Side-chain substitutions in a minibinder against molybdopterin synthase

The target is the molybdopterin synthase catalytic subunit from Pyrococcus abyssi.

Target sequence: MGKSKVSLVKKPEDFNIEEAIALVSSSSTGGIVIFLGKVRDENLGRKVEKLIYEAYDEMAIKEMERIRNEALDRFPIVDALIWHRIGELEVGENTILVVVSAKHRREAFEACAWIVDEVKKRVPVWKREVTDEGEFWIEGDRHVPVKR

Starting binder sequence: MEEVIRRFEEAAEIYQKLGGNVDMQKYLEKKFQALLEVYEEAETEEEKEVLEALALRVAEAAETVVRDEIAAQQ

Predicted complex (target, then binder):
């Protein structure tokens, strides 16, 4: 993981938001917009005990890189960063970080929203939740038990 | 779900013939099989729809790696 602008972050301590901001900041940066996802303690009426993201690293990173490059081409922004947690997460941990730097705030907001939507739509990750009522695969606002 | 299975199997076969990454291929096959097993035990139509959507993402990922591999070999 380290200092890359696109990364799958395996350990919570490596999810350093200040470092991420620094990576996309420059003398031409007039505004930064940040989206930070977090693990909530409840979902779909159940108490969440932990969240699990599964992916094949190379596959997910490649798609996130494609999304970042498209954002840089599509929006008049300075830079963008996409980090996604992978593995087991506890309640309150960060799930995804998108940081966009731009000369002016409007394009940073627009690009950040677009990037988040594309990541949720395109990046090949599979989400499970371990709850007080069992373990579930999650797809959008729906779920299914992992086992009966 | 038959169409999702057909798409996945076709993509996986092409990827193998292209000499694609063996570990990635095994990951996709294992993920697809795991979702299919849960699908076969699904009790409601809503559960089947969710599992089909999750499996479709695996099939789409397989198709993407095929396209990327073809592009890389050119």
């Amino acid at each position: 993981m380290g200092k890359s602008k696109v990364s799958l972050v395996k350990k919570p301590e490596d999810f350093n938001i200040e470092e991420a901001i620094a990576l996309v900041s420059s003398s031409s940066t007039g505004g930064i917009v940040i989206f930070l996802g977090k693990v909530r303690d409840e979902n779909l009426g159940r108490k969440v005990e932990k969240l699990i993201y599964e992916a094949y690293d190379e596959m997910a990173i490649k798609e996130m890189e494609r999304i970042r490059n498209e954002a840089l081409d599509r929006f008049p922004i300075v830079d963008a960063l996409i980090w996604h947690r992978i593995g087991e997460l506890e309640v309150g941990e960060n799930t995804i970080l998108v940081v966009v730097s731009a000369k002016h705030r409007r394009e940073a907001f627009e690009a950040c929203a677009w990037i988040v939507d594309e990541v949720k739509k395109r990046v090949p990750v599979w989400k499970r939740e371990v709850t007080d009522e069992g373990e579930f695969w999650i797809e959008g606002d729906r779920h299914v038990p992992v086992k009966r | 779900m038959e169409e999702v299975i057909r798409r996945f199997e076709e993509a996986a076969e092409i990827y193998q013939k292209l000499g694609g990454n063996v570990d990635m291929q095994k990951y996709l096959e294992k993920k697809f099989q795991a979702l299919l097993e849960v699908y076969e035990e699904a009790e409601t139509e809503e559960e089947k729809e969710v599992l089909e959507a999750l499996a479709l993402r695996v099939a789409e990922a397989a198709e993407t790696v095929v396209r990327d591999e073809i592009a890389a070999q050119q």

All structures and binding effects described here are computed, not measured.

The first design puts valine in place of the binder's Tyr27 and glutamine in place of both Glu47 and Val50. The predicted verdict is a greatly impaired binder. Originally, Tyr27 lies against the target's Ala55, Tyr56 and Trp126, while the other two cover target residues Arg142 to Pro145. The variant cannot be placed reliably, so lost nonpolar packing is only a plausible cause.

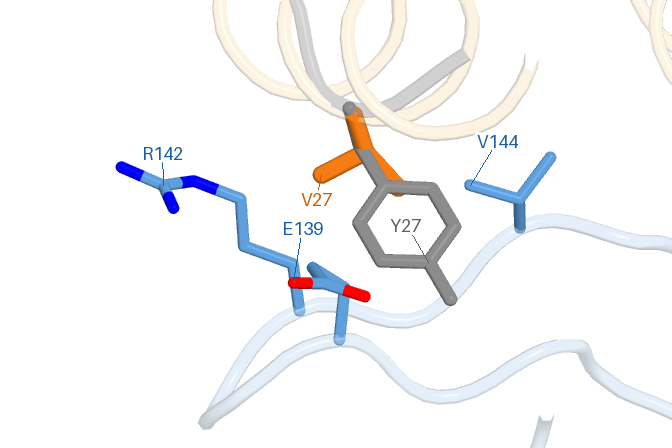
Valine (orange) in place of Tyr27 (gray), with the old binder overlaid on the new pose and target Glu139, Arg142 and Val144 in blue. Only one of the repeated predictions is pictured each time, with dashes for its possible hydrogen bonds; the text counts only contacts that most of the models share.

Bearing methionine in place of Tyr27, glutamine in place of Glu49 and glutamate in place of Leu51, the binder is predicted to bind far less strongly. Its position on the target is again uncertain. The substitutions remove an aromatic ring, a salt bridge to target Arg142 and a nonpolar partner for target Val144, any of which could matter.

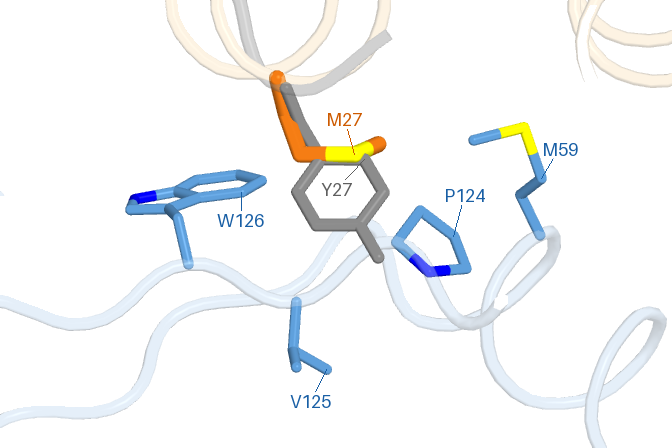
Methionine in place of Tyr27, with the old binder overlaid on the new pose and target Met59, Pro124, Val125 and Trp126 drawn.

According to the prediction, methionine in place of Phe8, phenylalanine in place of Tyr27 and alanine in place of Val50 make the binder worse at holding the target. Position 8 has no lasting target contact either way, and Phe27 keeps tyrosine's partners while adding target Met59. Ala50 retains target Arg142 but loses His143 and Val144, making it the likeliest cause.

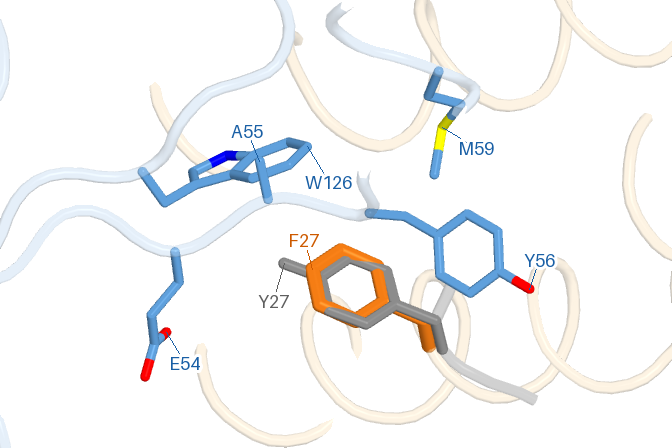
Phenylalanine in place of Tyr27, with target Ala55, Tyr56, Met59 and Trp126.

Another design on the starting sequence has tryptophan in place of Tyr27, phenylalanine in place of Lys31 and valine in place of Leu51. The computed verdict is an improved binder, which becomes the baseline. Trp27 and Val51 keep their predecessors' partners. Phe31 gives up a salt bridge to target Glu54 and touches target Trp137 as well as Trp126. Elsewhere, binder Val38, Leu54 and Arg57 gain contacts with target Val144, Trp126 and the Val125 backbone, respectively. Broader packing may explain the gain, though no substitution is isolated.

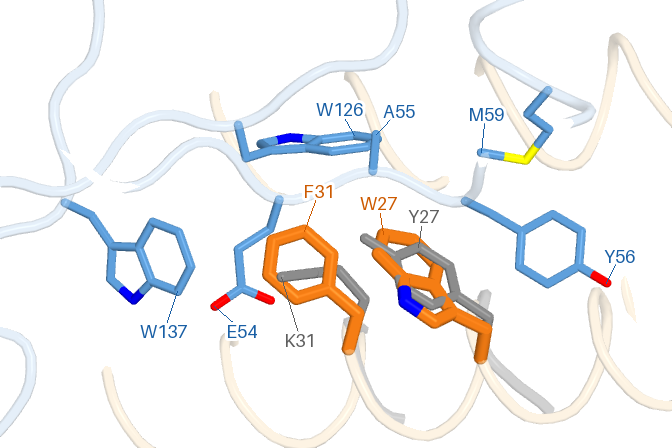
Tryptophan in place of Tyr27 and phenylalanine in place of Lys31, with target Glu54, Tyr56, Trp126 and Trp137.

With phenylalanine in place of Trp27 and lysine in place of both Phe31 and Arg57, the binder is expected to bind slightly more strongly, and all three carry forward. Phe27 adds contact with target Met59, and Lys31 restores the salt bridge to target Glu54. Lys57, like arginine, hydrogen-bonds to the target backbone at Val123 and Val125. The gains may narrowly outweigh losing position 31's contact with target Trp137 and binder Asn21's hydrogen bond to target Glu58.

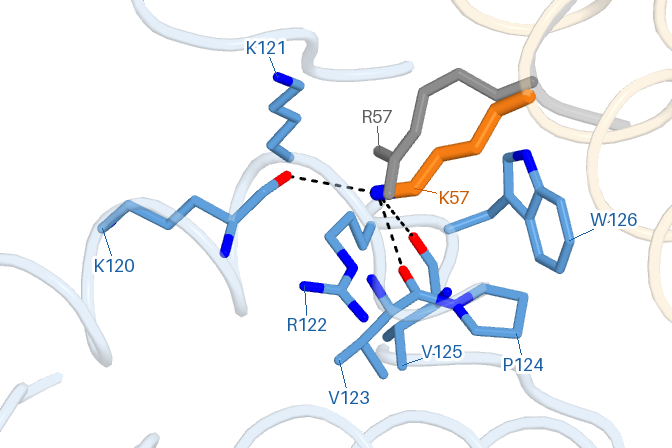
Lysine in place of Arg57, with target residues Lys120 to Trp126.

In the prediction, glutamate in place of Ala34 makes the binder slightly better at holding the target, and it joins the baseline. Alanine makes no consistent contact, whereas the longer glutamate rests against target Trp137. That packing may be partly offset by repulsion from the target's nearby Glu54.

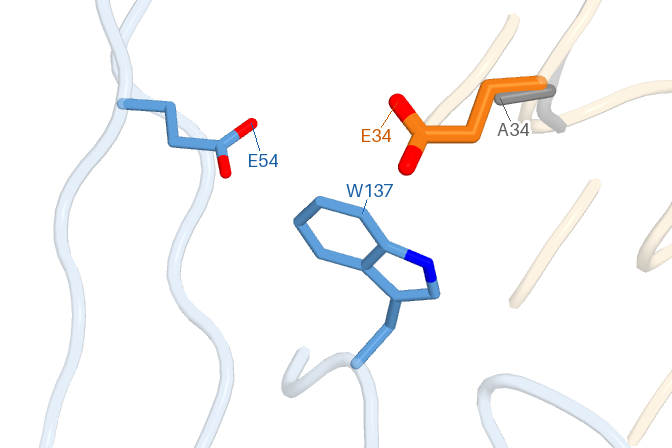
Glutamate in place of Ala34, with target Glu54 and Trp137.

The next design has tyrosine in place of Leu35 and phenylalanine in place of Leu54. The predicted verdict is a severely impaired binder. Both leucines touch target Trp137, and both rings reach additional target residues. However, position 54 loses its packing and backbone hydrogen bond with target Trp126, while binder Glu34 and Val38 leave target Trp137 and Val144. The rings probably crowd a close fit, and a new salt bridge from binder Glu41 to target Lys147 does not compensate.

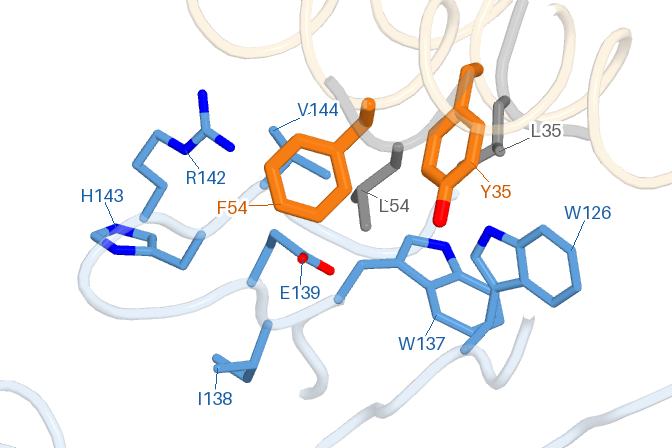
Tyrosine in place of Leu35 and phenylalanine in place of Leu54, with target Trp126, Trp137, Glu139 and Val144.

Carrying isoleucine in place of Glu34 and lysine in place of Ala53, the binder is modelled as binding less strongly. Lys53 adds a salt bridge to target Glu139, which alanine merely touches. Yet Ile34 only grazes target Trp137, and binder Leu54 loses its packing against target Trp126. These losses may cost more than the charge pair supplies.

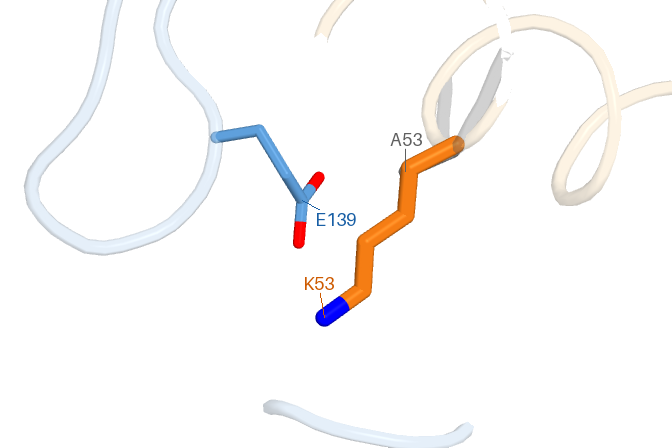
Lysine in place of Ala53, with target Glu139.

By the prediction, tyrosine in place of Phe27, serine in place of Val38 and arginine in place of Lys57 leave the binder worse at holding the target. Tyr27 gains a hydrogen bond to the target's Ala55 backbone, and Ser38 trades packing against target Val144 for hydrogen bonds to Trp137 and the Val146 backbone. Arg57 bonds to the target backbone at Lys120, Lys121 and Val125, dropping Val123, and binder Glu34 leaves target Trp137. New hydrogen bonds must repay the cost of displacing water, but the contacts single out no culprit.

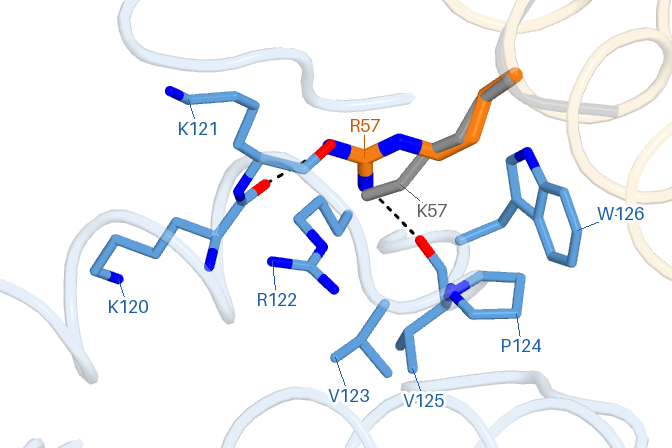
Arginine in place of Lys57, with target residues Lys120 to Trp126.

For glycine in place of Asp23, leucine in place of Met24 and alanine in place of Glu41, the computed verdict is a roughly equivalent binder, and the baseline stands. Gly23 nearly loses target Tyr56. Leu24 keeps target Tyr56 and Met59 but drops Glu58, binder Ala61 gains Met59, and position 41 stays peripheral. The effects may be small or may cancel.

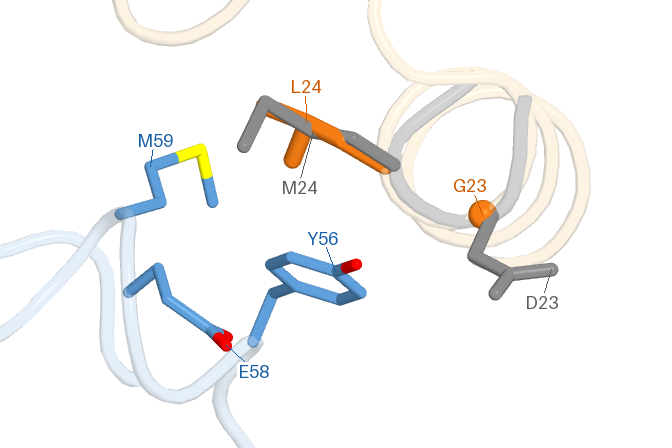
Leucine in place of Met24 and glycine in place of Asp23, with target Tyr56, Glu58 and Met59.

Bearing alanine in place of Glu34 and serine in place of Val38, the binder has about the same predicted strength, and neither is kept. Packing against target Trp137 and Val144 recedes, while Ser38 again hydrogen-bonds to target Trp137 and the Val146 backbone. Since Glu34 alone helps slightly, serine may be making up a small loss.

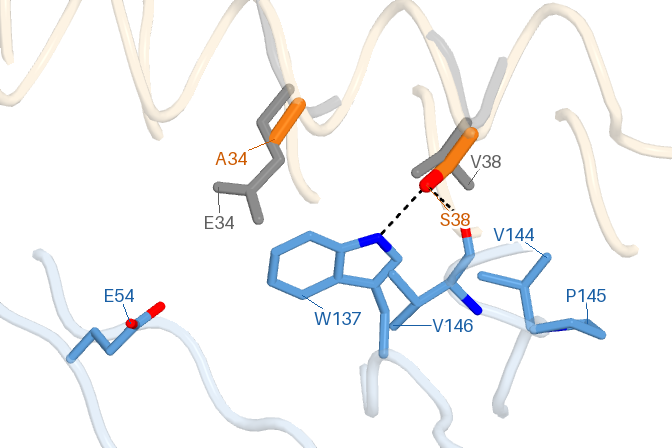
Serine in place of Val38 and alanine in place of Glu34, with target Glu54, Trp137, Val144 and Val146.

According to the prediction, leucine in place of Met24 and alanine in place of Val51 make the binder slightly better at holding the target, and both enter the baseline. Leu24 again keeps target Tyr56 and Met59, while Ala51 largely withdraws from target Val144. Binder Glu47 and Ala61 gain contacts with target Pro145 and Met59, respectively, suggesting that the helices settle a little better.

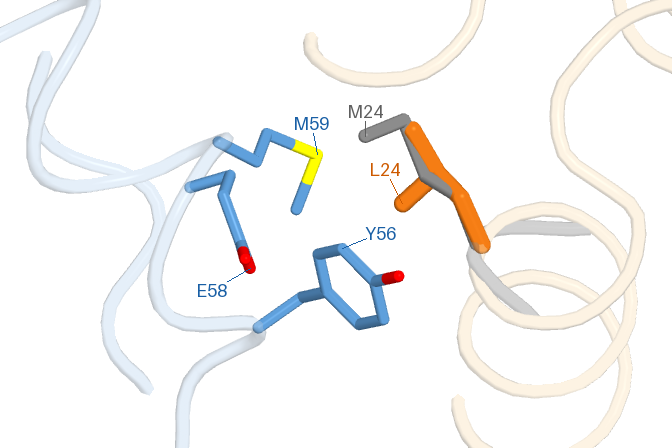
Leucine in place of Met24, with target Tyr56, Glu58 and Met59.

The following design has methionine in place of Leu24, alanine in place of Val50 and glutamate in place of Asp68. The predicted verdict is a slightly impaired binder. Met24 regains target Glu58, Glu68 preserves the salt bridges to target Lys62 and Arg66, and Ala50 keeps valine's partners this time. The cost may be indirect, as binder Glu49 loses its salt bridge to target Arg142, and binder Phe27 and Glu34 part from target Met59 and Trp137.

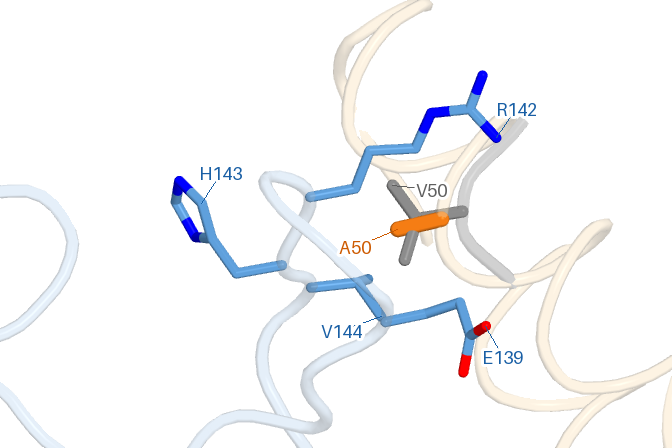
Alanine in place of Val50, with target Glu139, Arg142, His143 and Val144.

With alanine in place of Val65, the binder is expected to bind with essentially unchanged strength, so valine stays. Ala65 only brushes target Met59, which valine rests against, and binder Phe27 loses that contact too. Full coverage of this methionine appears dispensable.

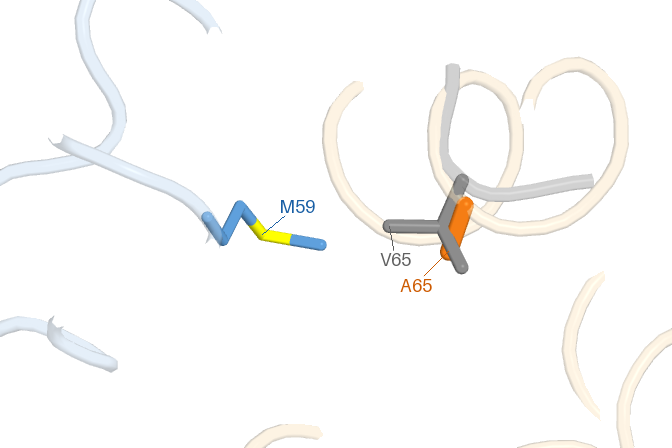
Alanine in place of Val65, with target Met59.

As modelled, methionine in place of Leu24, glutamate in place of Gln33 and alanine in place of Glu41 make the binder hardly better or worse at holding the target, and none is retained. Met24 covers target Tyr56 and Met59 as leucine does, while positions 33 and 41 have little or no contact. Binder Asn21 loses its hydrogen bond to target Tyr56, and binder Phe27 and Ala61 leave target Met59, without evident cost.

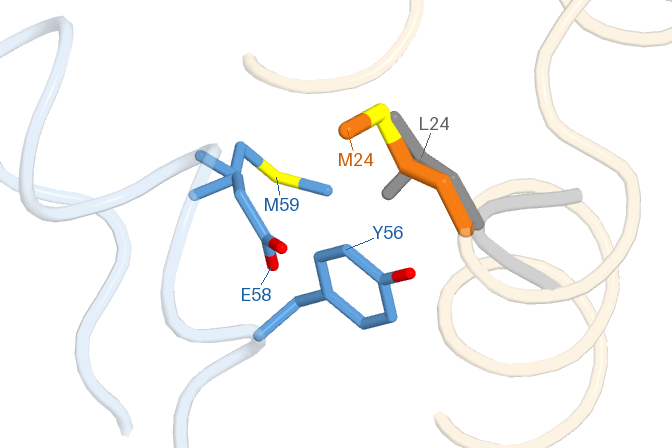
Methionine in place of Leu24, with target Tyr56, Glu58 and Met59.

For glutamate in place of Thr64, the computed verdict is an approximately equivalent binder, leaving the baseline unchanged. Threonine scarcely reaches target Glu63 and Arg66. Glutamate forms a salt bridge with Arg66 but also approaches Glu63, so attraction and repulsion may cancel.

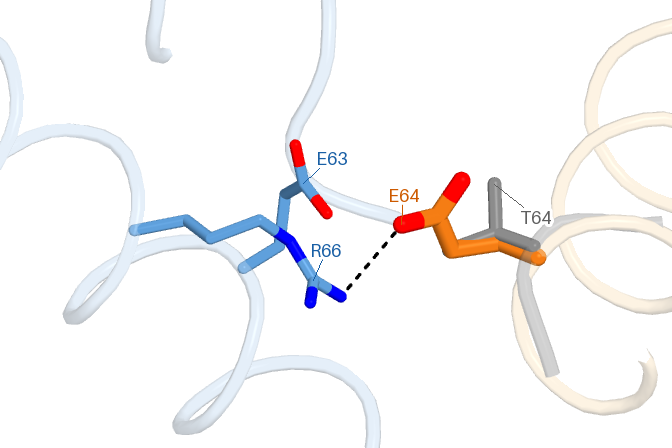
Glutamate in place of Thr64, with target Glu63 and Arg66.

The best design differs from the start by Leu24, Phe27, Glu34, Ala51 and Lys57. It is predicted to bind far better, with a confidently modelled interface.

Its sequence is: MEEVIRRFEEAAEIYQKLGGNVDLQKFLEKKFQELLEVYEEAETEEEKEVAEALALKVAEAAETVVRDEIAAQQ

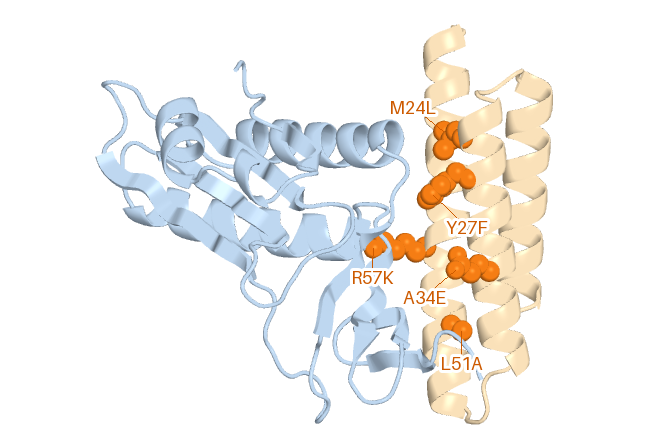
The whole final complex, with the target pale blue, the binder pale orange and side chains that differ from the start as orange spheres.

The predictions favor close packing around the target's Trp126 and Trp137. On the binder, that means an aromatic ring at 27, leucines at 35 and 54 and, by a small margin, glutamate at 34. Valine at 50 covers target Arg142 to Val144, and leucine or methionine at 24 covers target Tyr56 and Met59. In the best design, binder Lys57 donates hydrogen bonds to the target backbone, while binder Lys31, Glu49 and Asp68 complement target Glu54, Arg142 and the Lys62 and Arg66 pair, though none is tested alone. Binder positions 51 and 65 accept alanine.

The predictions disfavor paired aromatic rings at 35 and 54, as well as every design that removes the ring at 27 or replaces Val50, although these all involve several substitutions. They give little reason to add a salt bridge or hydrogen bond where it disturbs existing packing or brings like charges together.